# Editing an antibody against acyl-coenzyme A thioesterase 13

A lysine stands at the end of a helix in acyl-coenzyme A thioesterase 13, offering a binder both a greasy stem and a positively charged tip. The starting antibody Fv gathered light-chain residues around it, while its heavy chain covered a more hydrophobic patch nearby.

Target sequence: MTSMTQSLREVIKAMTKARNFERVLGKITLVSAAPGKVICEMKVEEEHTNAIGTLHGGLTATLVDNISTMALLCTERGAPGVSVDMNITYMSPAKLGEDIVITAHVLKQGKTLAFTSVDLTNKATGKLIAQGRHTKHLGN

Starting design: VH: EVTLKESGPALVKPTQTLTLTCTFSGFMYLKAYYALGWIRQPPGKALEWLANIESDDKKRYNPSLKNRLTISKDTSKNQVVLTMTNMDPVDTATYYCARFFYGAVDVWGQGTMVTVSS VL: DIQMTQSPSSLSASVGDRVTITCLASEDIYNKLAWYQQKPGKAPKLLIYAADIVVSGVPSRFSGSGSGTDYTLTISSLQPEDFATYYCQQTDSYPYTFGGGTKVEIK

Backbone model:
């Protein structure tokens, strides 16, 4: 029963050694994984911040992109696909030293398109930091 | 947890075609991160990669053996099949079914010894 | 094709010794290297991938290091269950290729 969650932990560990852009996610930790649902956490550290010391909006977009894709890949028919549309609403800052929770869901998965959502929340307060929608094309 | 088991003949005559079947058991999560394939090891010698098939059916073959190898899968039976034509005594080896993760083999079958002789 | 040259081909060591095995690639493989342990009559077992990521459940005495073309597997304190043949494999490009192996024997 160290099934999907353990497999995804190994994927995240491999990402920390990647020479590509995804290495910026090297400090996320996996809380749980299930088909179509992934929960991660991350402490906001200096490397994650913009010039004013809050979570960089570009990193928020990277989290939406990658964690929603992980949730999709946890489904039986999951494929990495390509992004069609990503919409992100930024609602409040996350400051240096705060812990954030990233919750991703597959809302619907058809033959060609998958529709996902991601919420970023403050771990201590539950306050919504950002909310994303990500639509992916699965190929066939 | 995924396990892999090879099946096929232990003895093949020269020029015959070898068909090996790998049956996997357990549920494979995150299948886009993995490929299935075959590696062989002649007695007392190093390992040699043969072929991979990815979750999207993309196939890769060792170019030194490309004209002799065919890999396919049947997801309804949890099987991956390797066919190797024109067998020769130098092809005598243990053949392993393998699961690849970032190119490394994280799950190995027990292996099946195939001897090629007349 | 990327050639992998593994050295030594064999070694003898005592329990408790530090053992070092090296693997040279014919060109840069960008840390895309795996290490396997194989005991007689058994399938290989993955110890390390991406040069230095130790697989869950592998004893902490095993470590990997290196970059570019030069890579090393280290066993910090050899145990009786560690005698085996060790192989490196480059995972950078097809065809994947393996080193010739290092047989570790206990004195």
């Amino acid at each position: 029963m160290t099934s999907m969650t353990q497999s995804l932990r190994e994927v995240i560990k491999a990402m920390t050694k990647a020479r590509n852009f995804e290495r910026v996610l090297g400090k996320i930790t996996l809380v749980s994984a299930a088909p179509g649902k992934v929960i991660c956490e991350m402490k906001v550290e200096e490397e994650h911040t913009n010039a004013i010391g809050t979570l960089h909006g570009g990193l928020t977009a990277t989290l939406v992109d990658n964690i929603s894709t992980m949730a999709l890949l946890c489904t039986e028919r999951g494929a990495p696909g390509v992004s069609v549309d990503m919409n992100i609403t930024y609602m409040s800052p996350a400051k240096l030293g705060e812990d954030i929770v990233i919750t991703a869901h597959v809302l619907k998965q058809g033959k060609t398109l998958a529709f996902t959502s991601v919420d970023l929340t403050n771990k201590a307060t539950g306050k919504l930091i950002a909310q994303g929608r990500h639509t992916k094309h699965l190929g066939n | 947890e995924v396990t892999l088991k090879e099946s096929g003949p232990a003895l093949v005559k020269p020029t015959q075609t070898l068909t090996l079947t790998c049956t996997f058991s357990g549920f494979m999560y995150l299948k886009a991160y993995y490929a299935l394939g075959w590696i062989r090891q002649p007695p007392g010698k190093a390992l040699e990669w043969l072929a991979n098939i990815e979750s999207d059916d993309k196939k890769r073959y060792n170019p030194s053996l490309k004209n002799r190898l065919t890999i396919s899968k049947d997801t309804s039976k949890n099987q991956v099949v390797l066919t190797m034509t024109n067998m020769d005594p130098v092809d005598t080896a243990t053949y392993y079914c393998a699961r690849f993760f970032y190119g490394a083999v994280d799950v190995w079958g027990q292996g099946t010894m195939v001897t090629v002789s007349s | 094709d990327i050639q992998m040259t593994q050295s030594p081909s064999s070694l003898s060591a005592s329990v408790g010794d530090r053992v070092t095995i090296t693997c040279l690639a014919s060109e840069d493989i960008y840390n895309k290297l795996a290490w396997y342990q194989q005991k007689p009559g058994k399938a290989p077992k993955l110890l390390i991938y991406a040069a230095d990521i130790v697989v869950s459940g592998v004893p902490s005495r095993f470590s990997g290091s290196g970059s570019g073309t030069d890579y090393t597997l280290t066993i910090s304190s050899l145990q009786p269950e560690d005698f085996a043949t060790y192989y490196c494999q480059q995972t950078d490009s097809y065809p994947y290729t393996f080193g010739g192996g290092t047989k570790v024997e206990i004195k």

Every structure and binding outcome here was predicted by computation, and none was measured. Numbering runs sequentially along each chain rather than by an antibody scheme, and the lysine is target K17. Each candidate was built from, and compared with, the best design so far, called the baseline.

## Light-chain D52G

Light-chain D52, in CDR-L2, formed a salt bridge with target K17. With glycine there, predicted affinity was about the same. The bridge disappeared, so it probably contributed little on balance, as is common for charge pairs exposed to water.

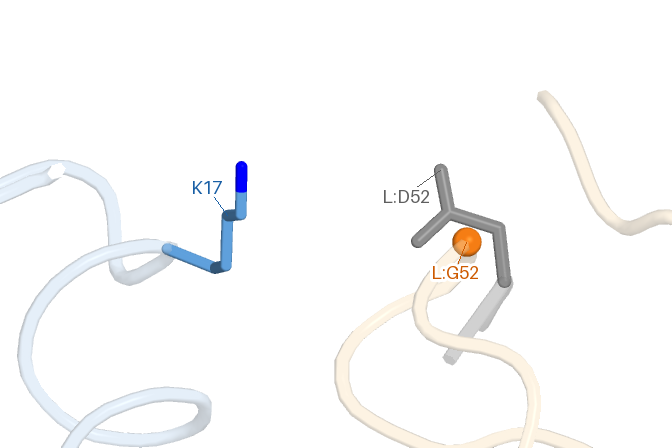
Light-chain D52G beside target K17, with the old side chain in gray, the new residue in orange and the target's residues in blue. The close-ups each come from a single predicted structure, whose polar contacts are dashed; only those that persist from model to model count as bonds in the text.

## Heavy-chain Y29L

Heavy-chain Y29, in CDR-H1, rested against target S3 and M4. Leucine made the modelled interaction far weaker, and the antibody could no longer be placed reliably. A branched hydrocarbon may be a poor substitute for a flat ring bearing a polar group.

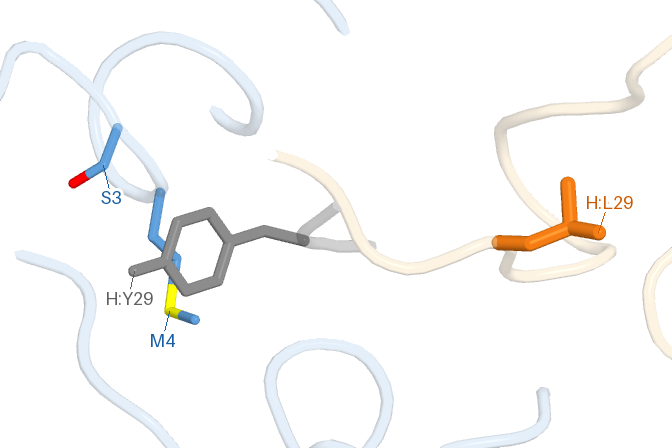
Heavy-chain Y29L, overlaid on the baseline pose, near target S3 and M4.

## Heavy-chain L30I/Y34D

Heavy-chain L30 nestled among target S7, L8, L73 and C74, while heavy-chain Y34 only grazed S7. Predicted affinity was much lower for the double edit, and no dependable complex emerged. Altered branching, the lost ring or the new charge could each have been responsible.

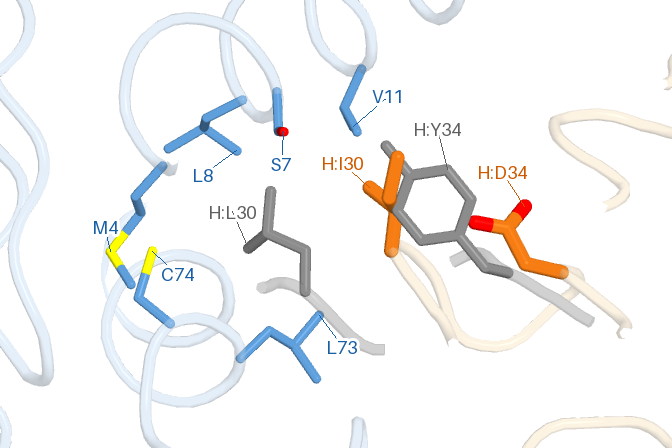
Heavy-chain L30I/Y34D, overlaid on the baseline pose, with target S7, L8, L73 and C74.

## Heavy-chain Y29F

This edit removed just the hydroxyl from heavy-chain Y29, keeping the ring that met target S3 and M4. The modelled interaction weakened sharply, leaving the binding geometry uncertain. A polar group seemed to matter here, although the baseline's contacts did not show why.

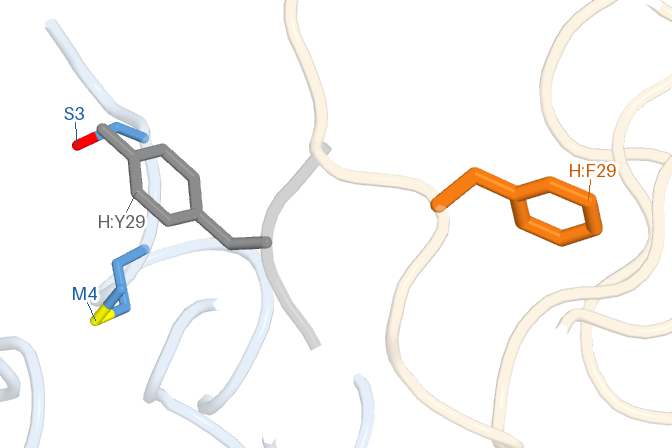
Heavy-chain Y29F, superimposed on the baseline pose, beside target S3 and M4.

## Light-chain Y49G

Light-chain Y49, a framework residue, leaned on target A14. Glycine gave far lower predicted affinity and no trustworthy placement. Deleting the ring likely left a gap against the helix and may have loosened the adjoining CDR-L2.

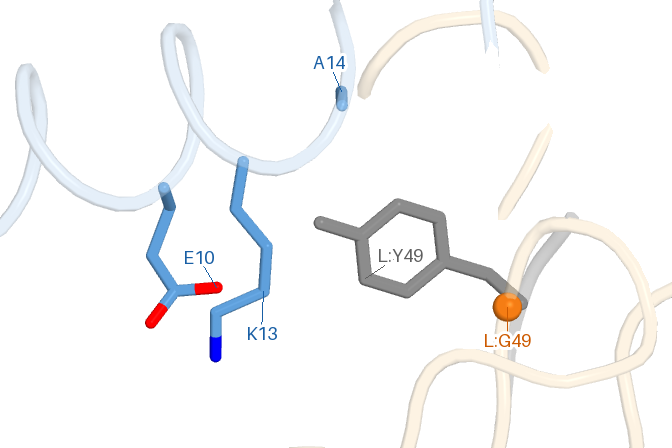
Light-chain Y49G, laid over the baseline pose, with target E10, K13 and A14.

## Heavy-chain F101S

In CDR-H3, heavy-chain F101 lay across target E10, V11 and A14. With serine, the modelled interaction became much weaker, and the prediction settled on no convincing arrangement. A small polar side chain presumably could not cover that stretch of helix.

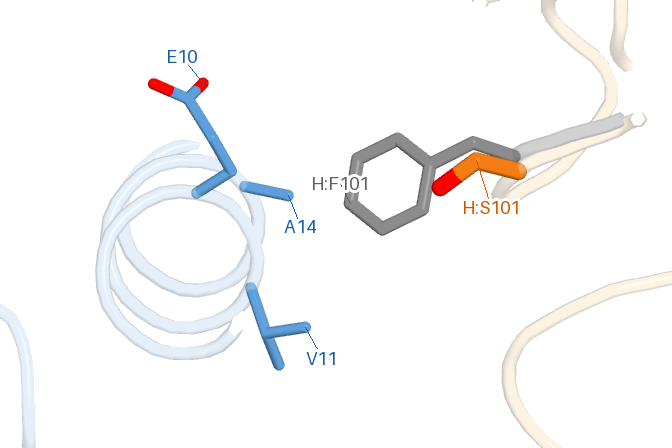
Heavy-chain F101S, overlaid on the baseline pose, facing target E10, V11 and A14.

## Heavy-chain S55Y

Heavy-chain S55, in CDR-H2, had no consistent contact with the target. Tyrosine raised predicted affinity, and this candidate became the baseline. The ring reached target A79, probably extending the interface to a loop that serine was too short to touch.

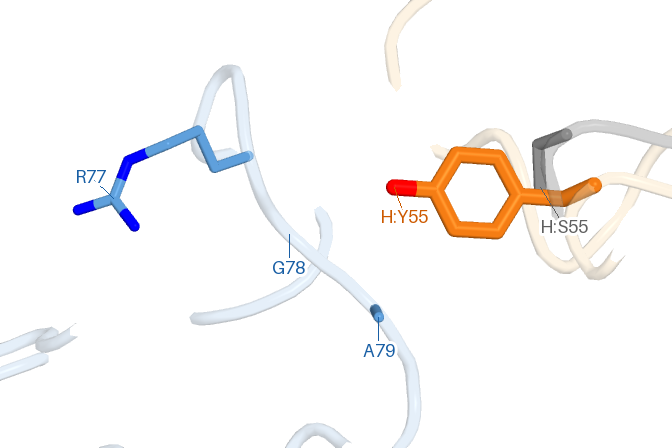
Heavy-chain S55Y near target R77, G78 and A79.

## Heavy-chain Y29H

In the new baseline, heavy-chain Y29 touched target M4. Histidine left the modelled interaction essentially unchanged and was not kept. It lay against target S3 and M4 and hydrogen-bonded to S3, while heavy-chain A32 lost contact with target P80. Set beside leucine and phenylalanine, this suggested that the position needs a ring able to form hydrogen bonds.

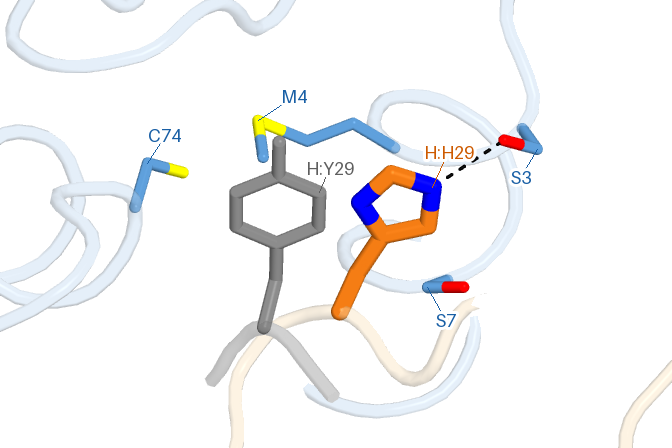
Heavy-chain Y29H with target S3, M4, S7 and C74.

## Light-chain Y49A/D52N

Light-chain Y49 now hydrogen-bonded to target E10 as well as touching A14, and light-chain D52 paired with target K17. Replacing both sent predicted affinity far lower, with no reliable structure to inspect. Given the earlier glycine edits at these positions, losing the tyrosine was the likelier cause.

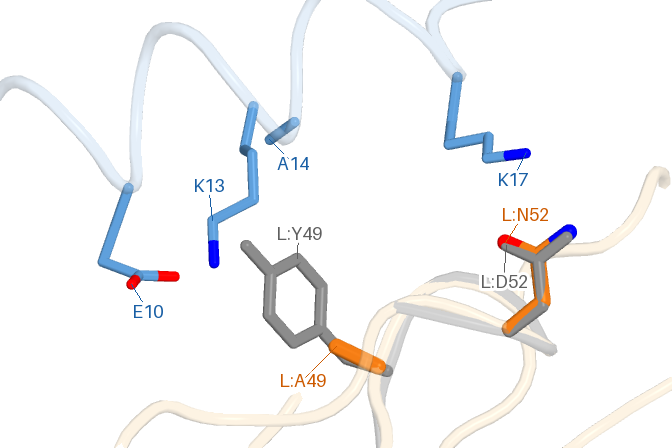
Light-chain Y49A/D52N, superimposed on the baseline pose, with target E10, K13, A14 and K17.

## Light-chain V54L

Light-chain V54 only brushed target K13. Predicted affinity held steady with leucine, and the baseline stood. The longer side chain made the same glancing contact, so its extra carbon apparently found little to cover.

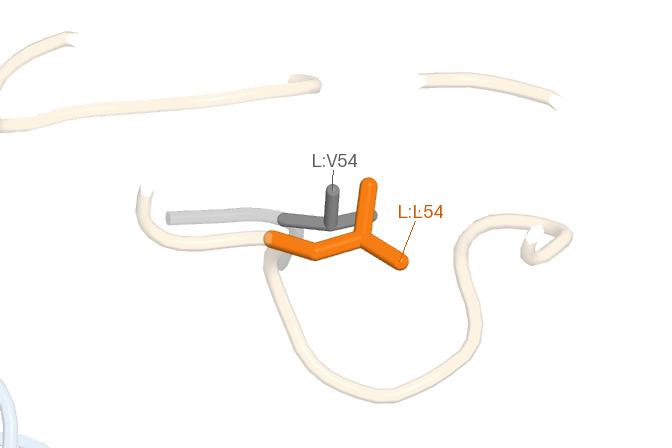
Light-chain V54L, with no target residue near enough to be drawn.

## Light-chain N31D/S56T

Light-chain N31, in CDR-L1, had no lasting target contact, while light-chain S56, in CDR-L2, hydrogen-bonded to target E10. Together the edits strengthened the modelled interaction, and both were carried forward.

Light-chain D31 formed a salt bridge with target K17, and light-chain T56 kept the bond to target E10. Elsewhere, heavy-chain Y29 gained contact with target C74 and T75. The added charge pair is a plausible explanation, but neither edit was tried alone.

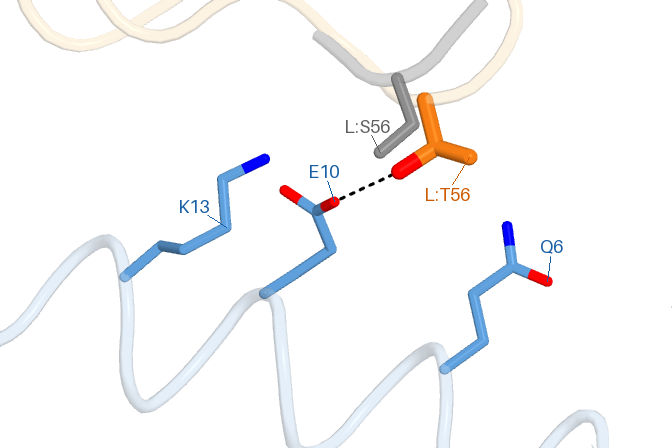
Light-chain S56T beside target Q6, E10 and K13.

## Heavy-chain F101N/Y102W

Heavy-chain F101 covered target E10 and V11, and its neighbour Y102 met target A14. Predicted affinity fell steeply when both were changed, and the complex could not be modelled with confidence. Asparagine may have shared serine's lack of hydrophobic surface, though the larger tryptophan could also have crowded the helix.

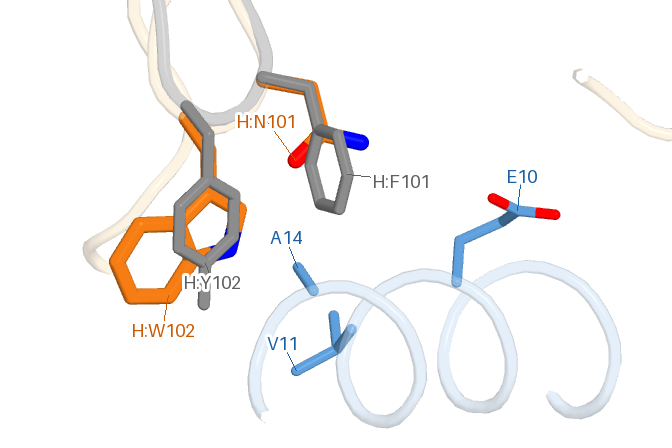
Heavy-chain F101N/Y102W, laid over the baseline pose, with target E10, V11 and A14.

## Heavy-chain L30V

Heavy-chain L30 sat against target S7, L8 and L73, with a hydrogen bond between its backbone and that of L73. Valine weakened the modelled interaction. It touched target L8, L73 and C74 but lost S7 and the backbone bond.

Heavy-chain Y29 also traded target C74 and T75 for S3, and heavy-chain F101 picked up target A14. Valine branches right next to the backbone, which may have changed how CDR-H1 was seated.

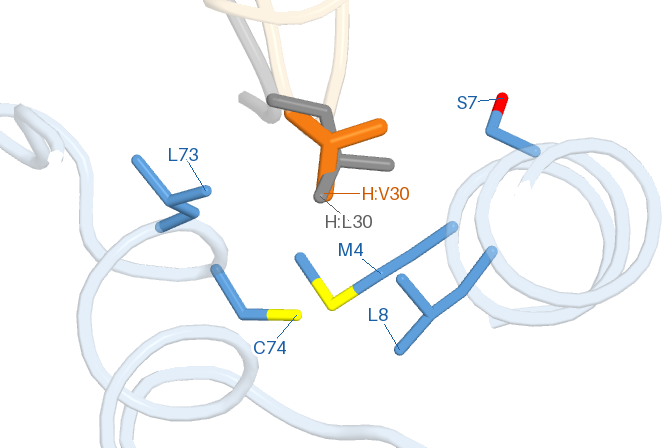
Heavy-chain L30V among target M4, S7, L8, L73 and C74.

## Heavy-chain L30I/light-chain Y49N

This candidate changed the same leucine beside target L73, along with light-chain Y49, which lay against target E10 and hydrogen-bonded to its side chain and backbone. The result was far lower predicted affinity.

Isoleucine touched target S7, L73 and C74 without the backbone bond, and asparagine made no stable contact. In the heavy chain, Y29 again traded target C74 and T75 for S3, A32 lost target L73, and K31 gained a hydrogen bond to the backbone of target E76. Both edits could have contributed, since isoleucine branches like valine and asparagine lacks tyrosine's reach.

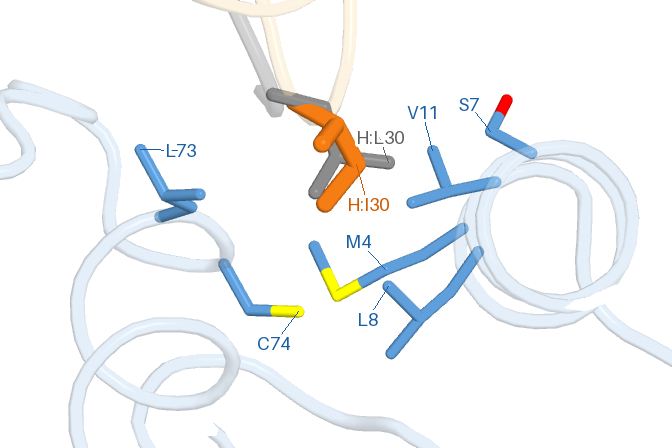
Heavy-chain L30I with target M4, S7, L8, V11, L73 and C74.

## Heavy-chain K31R

Heavy-chain K31 skimmed target E76. Arginine made no appreciable difference to predicted affinity and was not retained. It hydrogen-bonded to the backbone of target G78, while heavy-chain E1 met target S3 and light-chain D31 formed a salt bridge with target R19. The contacts alone did not explain why these additions brought no gain.

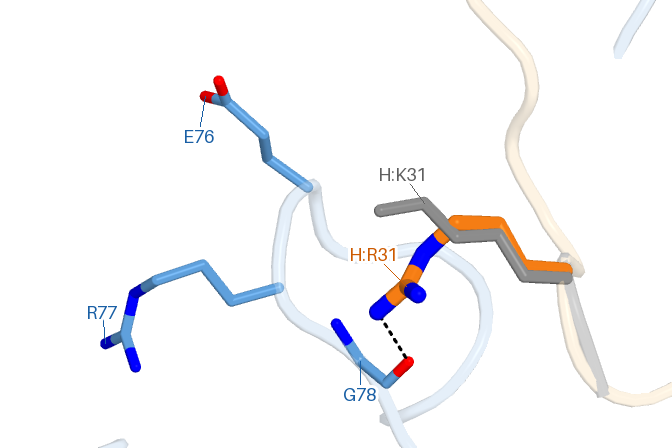
Heavy-chain K31R near target E76, R77 and G78.

## Light-chain V55F

Light-chain V55, in CDR-L2, made no regular contact with the target. The modelled interaction got stronger with phenylalanine, which joined the baseline. Its ring settled against target E10, and light-chain Y49 regained target A14. The ring probably covered the glutamate's hydrocarbon stem while leaving its tip available for hydrogen bonds.

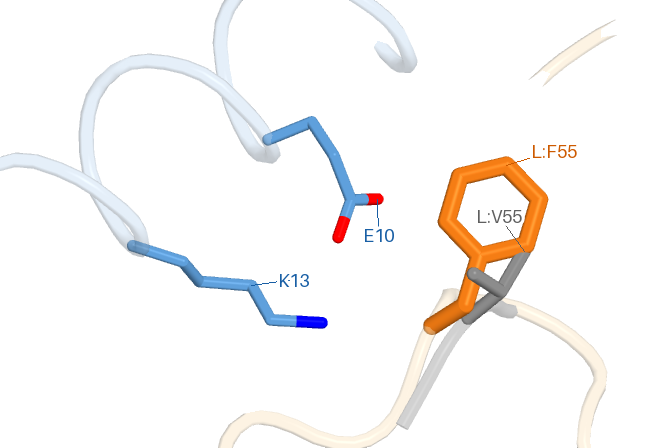
Light-chain V55F beside target E10 and K13.

## Heavy-chain F101Y

This edit added a hydroxyl to heavy-chain F101, the ring lying on target E10 and V11. Predicted affinity was much lower, and no credible bound arrangement remained. The hydroxyl may have lacked room or a hydrogen-bonding partner, which would fit a site that favors a wholly nonpolar ring.

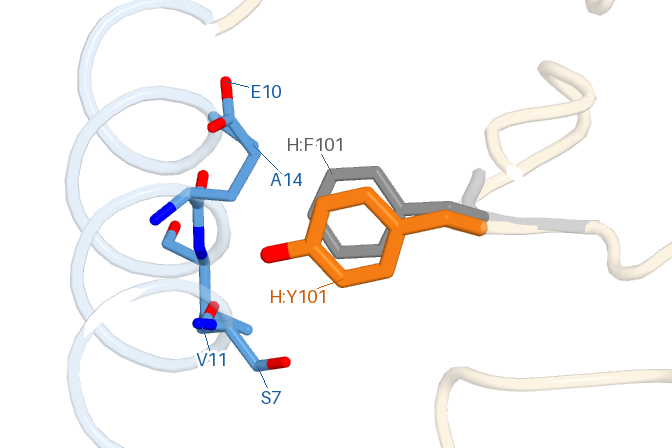
Heavy-chain F101Y, overlaid on the baseline pose, with target S7, E10, V11 and A14.

## Heavy-chain S55Y with light-chain N31D/V55F/S56T

The best-ranked design carried these edits, and its predicted affinity was far higher than that of the starting antibody. Its interface was modelled with confidence, with heavy-chain Y55 now resting on target P80.

Final design: VH: EVTLKESGPALVKPTQTLTLTCTFSGFMYLKAYYALGWIRQPPGKALEWLANIEYDDKKRYNPSLKNRLTISKDTSKNQVVLTMTNMDPVDTATYYCARFFYGAVDVWGQGTMVTVSS VL: DIQMTQSPSSLSASVGDRVTITCLASEDIYDKLAWYQQKPGKAPKLLIYAADIVFTGVPSRFSGSGSGTDYTLTISSLQPEDFATYYCQQTDSYPYTFGGGTKVEIK

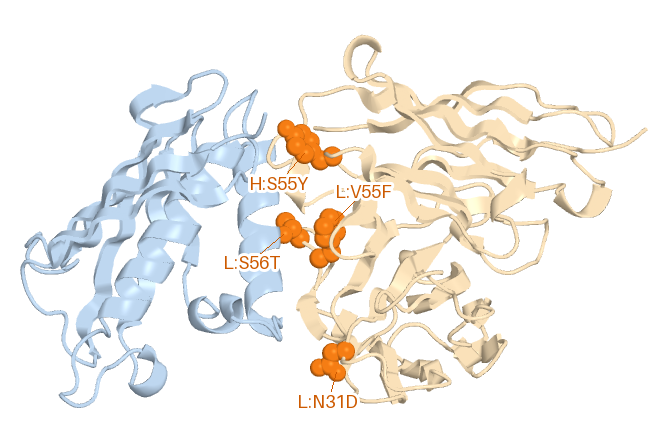
The whole final complex, with the target in pale blue, the antibody in pale orange and the side chains that differ from the start as orange spheres.

## What this target wants from a binder

On the heavy chain, the predictions favor closely fitted hydrophobic side chains: leucine at 30 against target L8, L73 and C74, and phenylalanine at 101 over target E10 and V11. They also favor a ring with a polar group at 29, either tyrosine or histidine, and a tyrosine at 55 to reach the target loop around P80.

On the light chain, they favor surrounding target E10 with tyrosine at 49, phenylalanine at 55 and a small hydroxyl-bearing residue at 56. Aspartates at 31 and 52 complement target K17, although the first was tested only alongside S56T and the second was dispensable in the starting design.

The predictions argue against branching next to the backbone at heavy-chain 30, purely nonpolar residues at heavy-chain 29, polar groups at heavy-chain 101 and small replacements for light-chain Y49. Every candidate with higher predicted affinity left those residues in place and brought a previously unengaged position into contact with the target.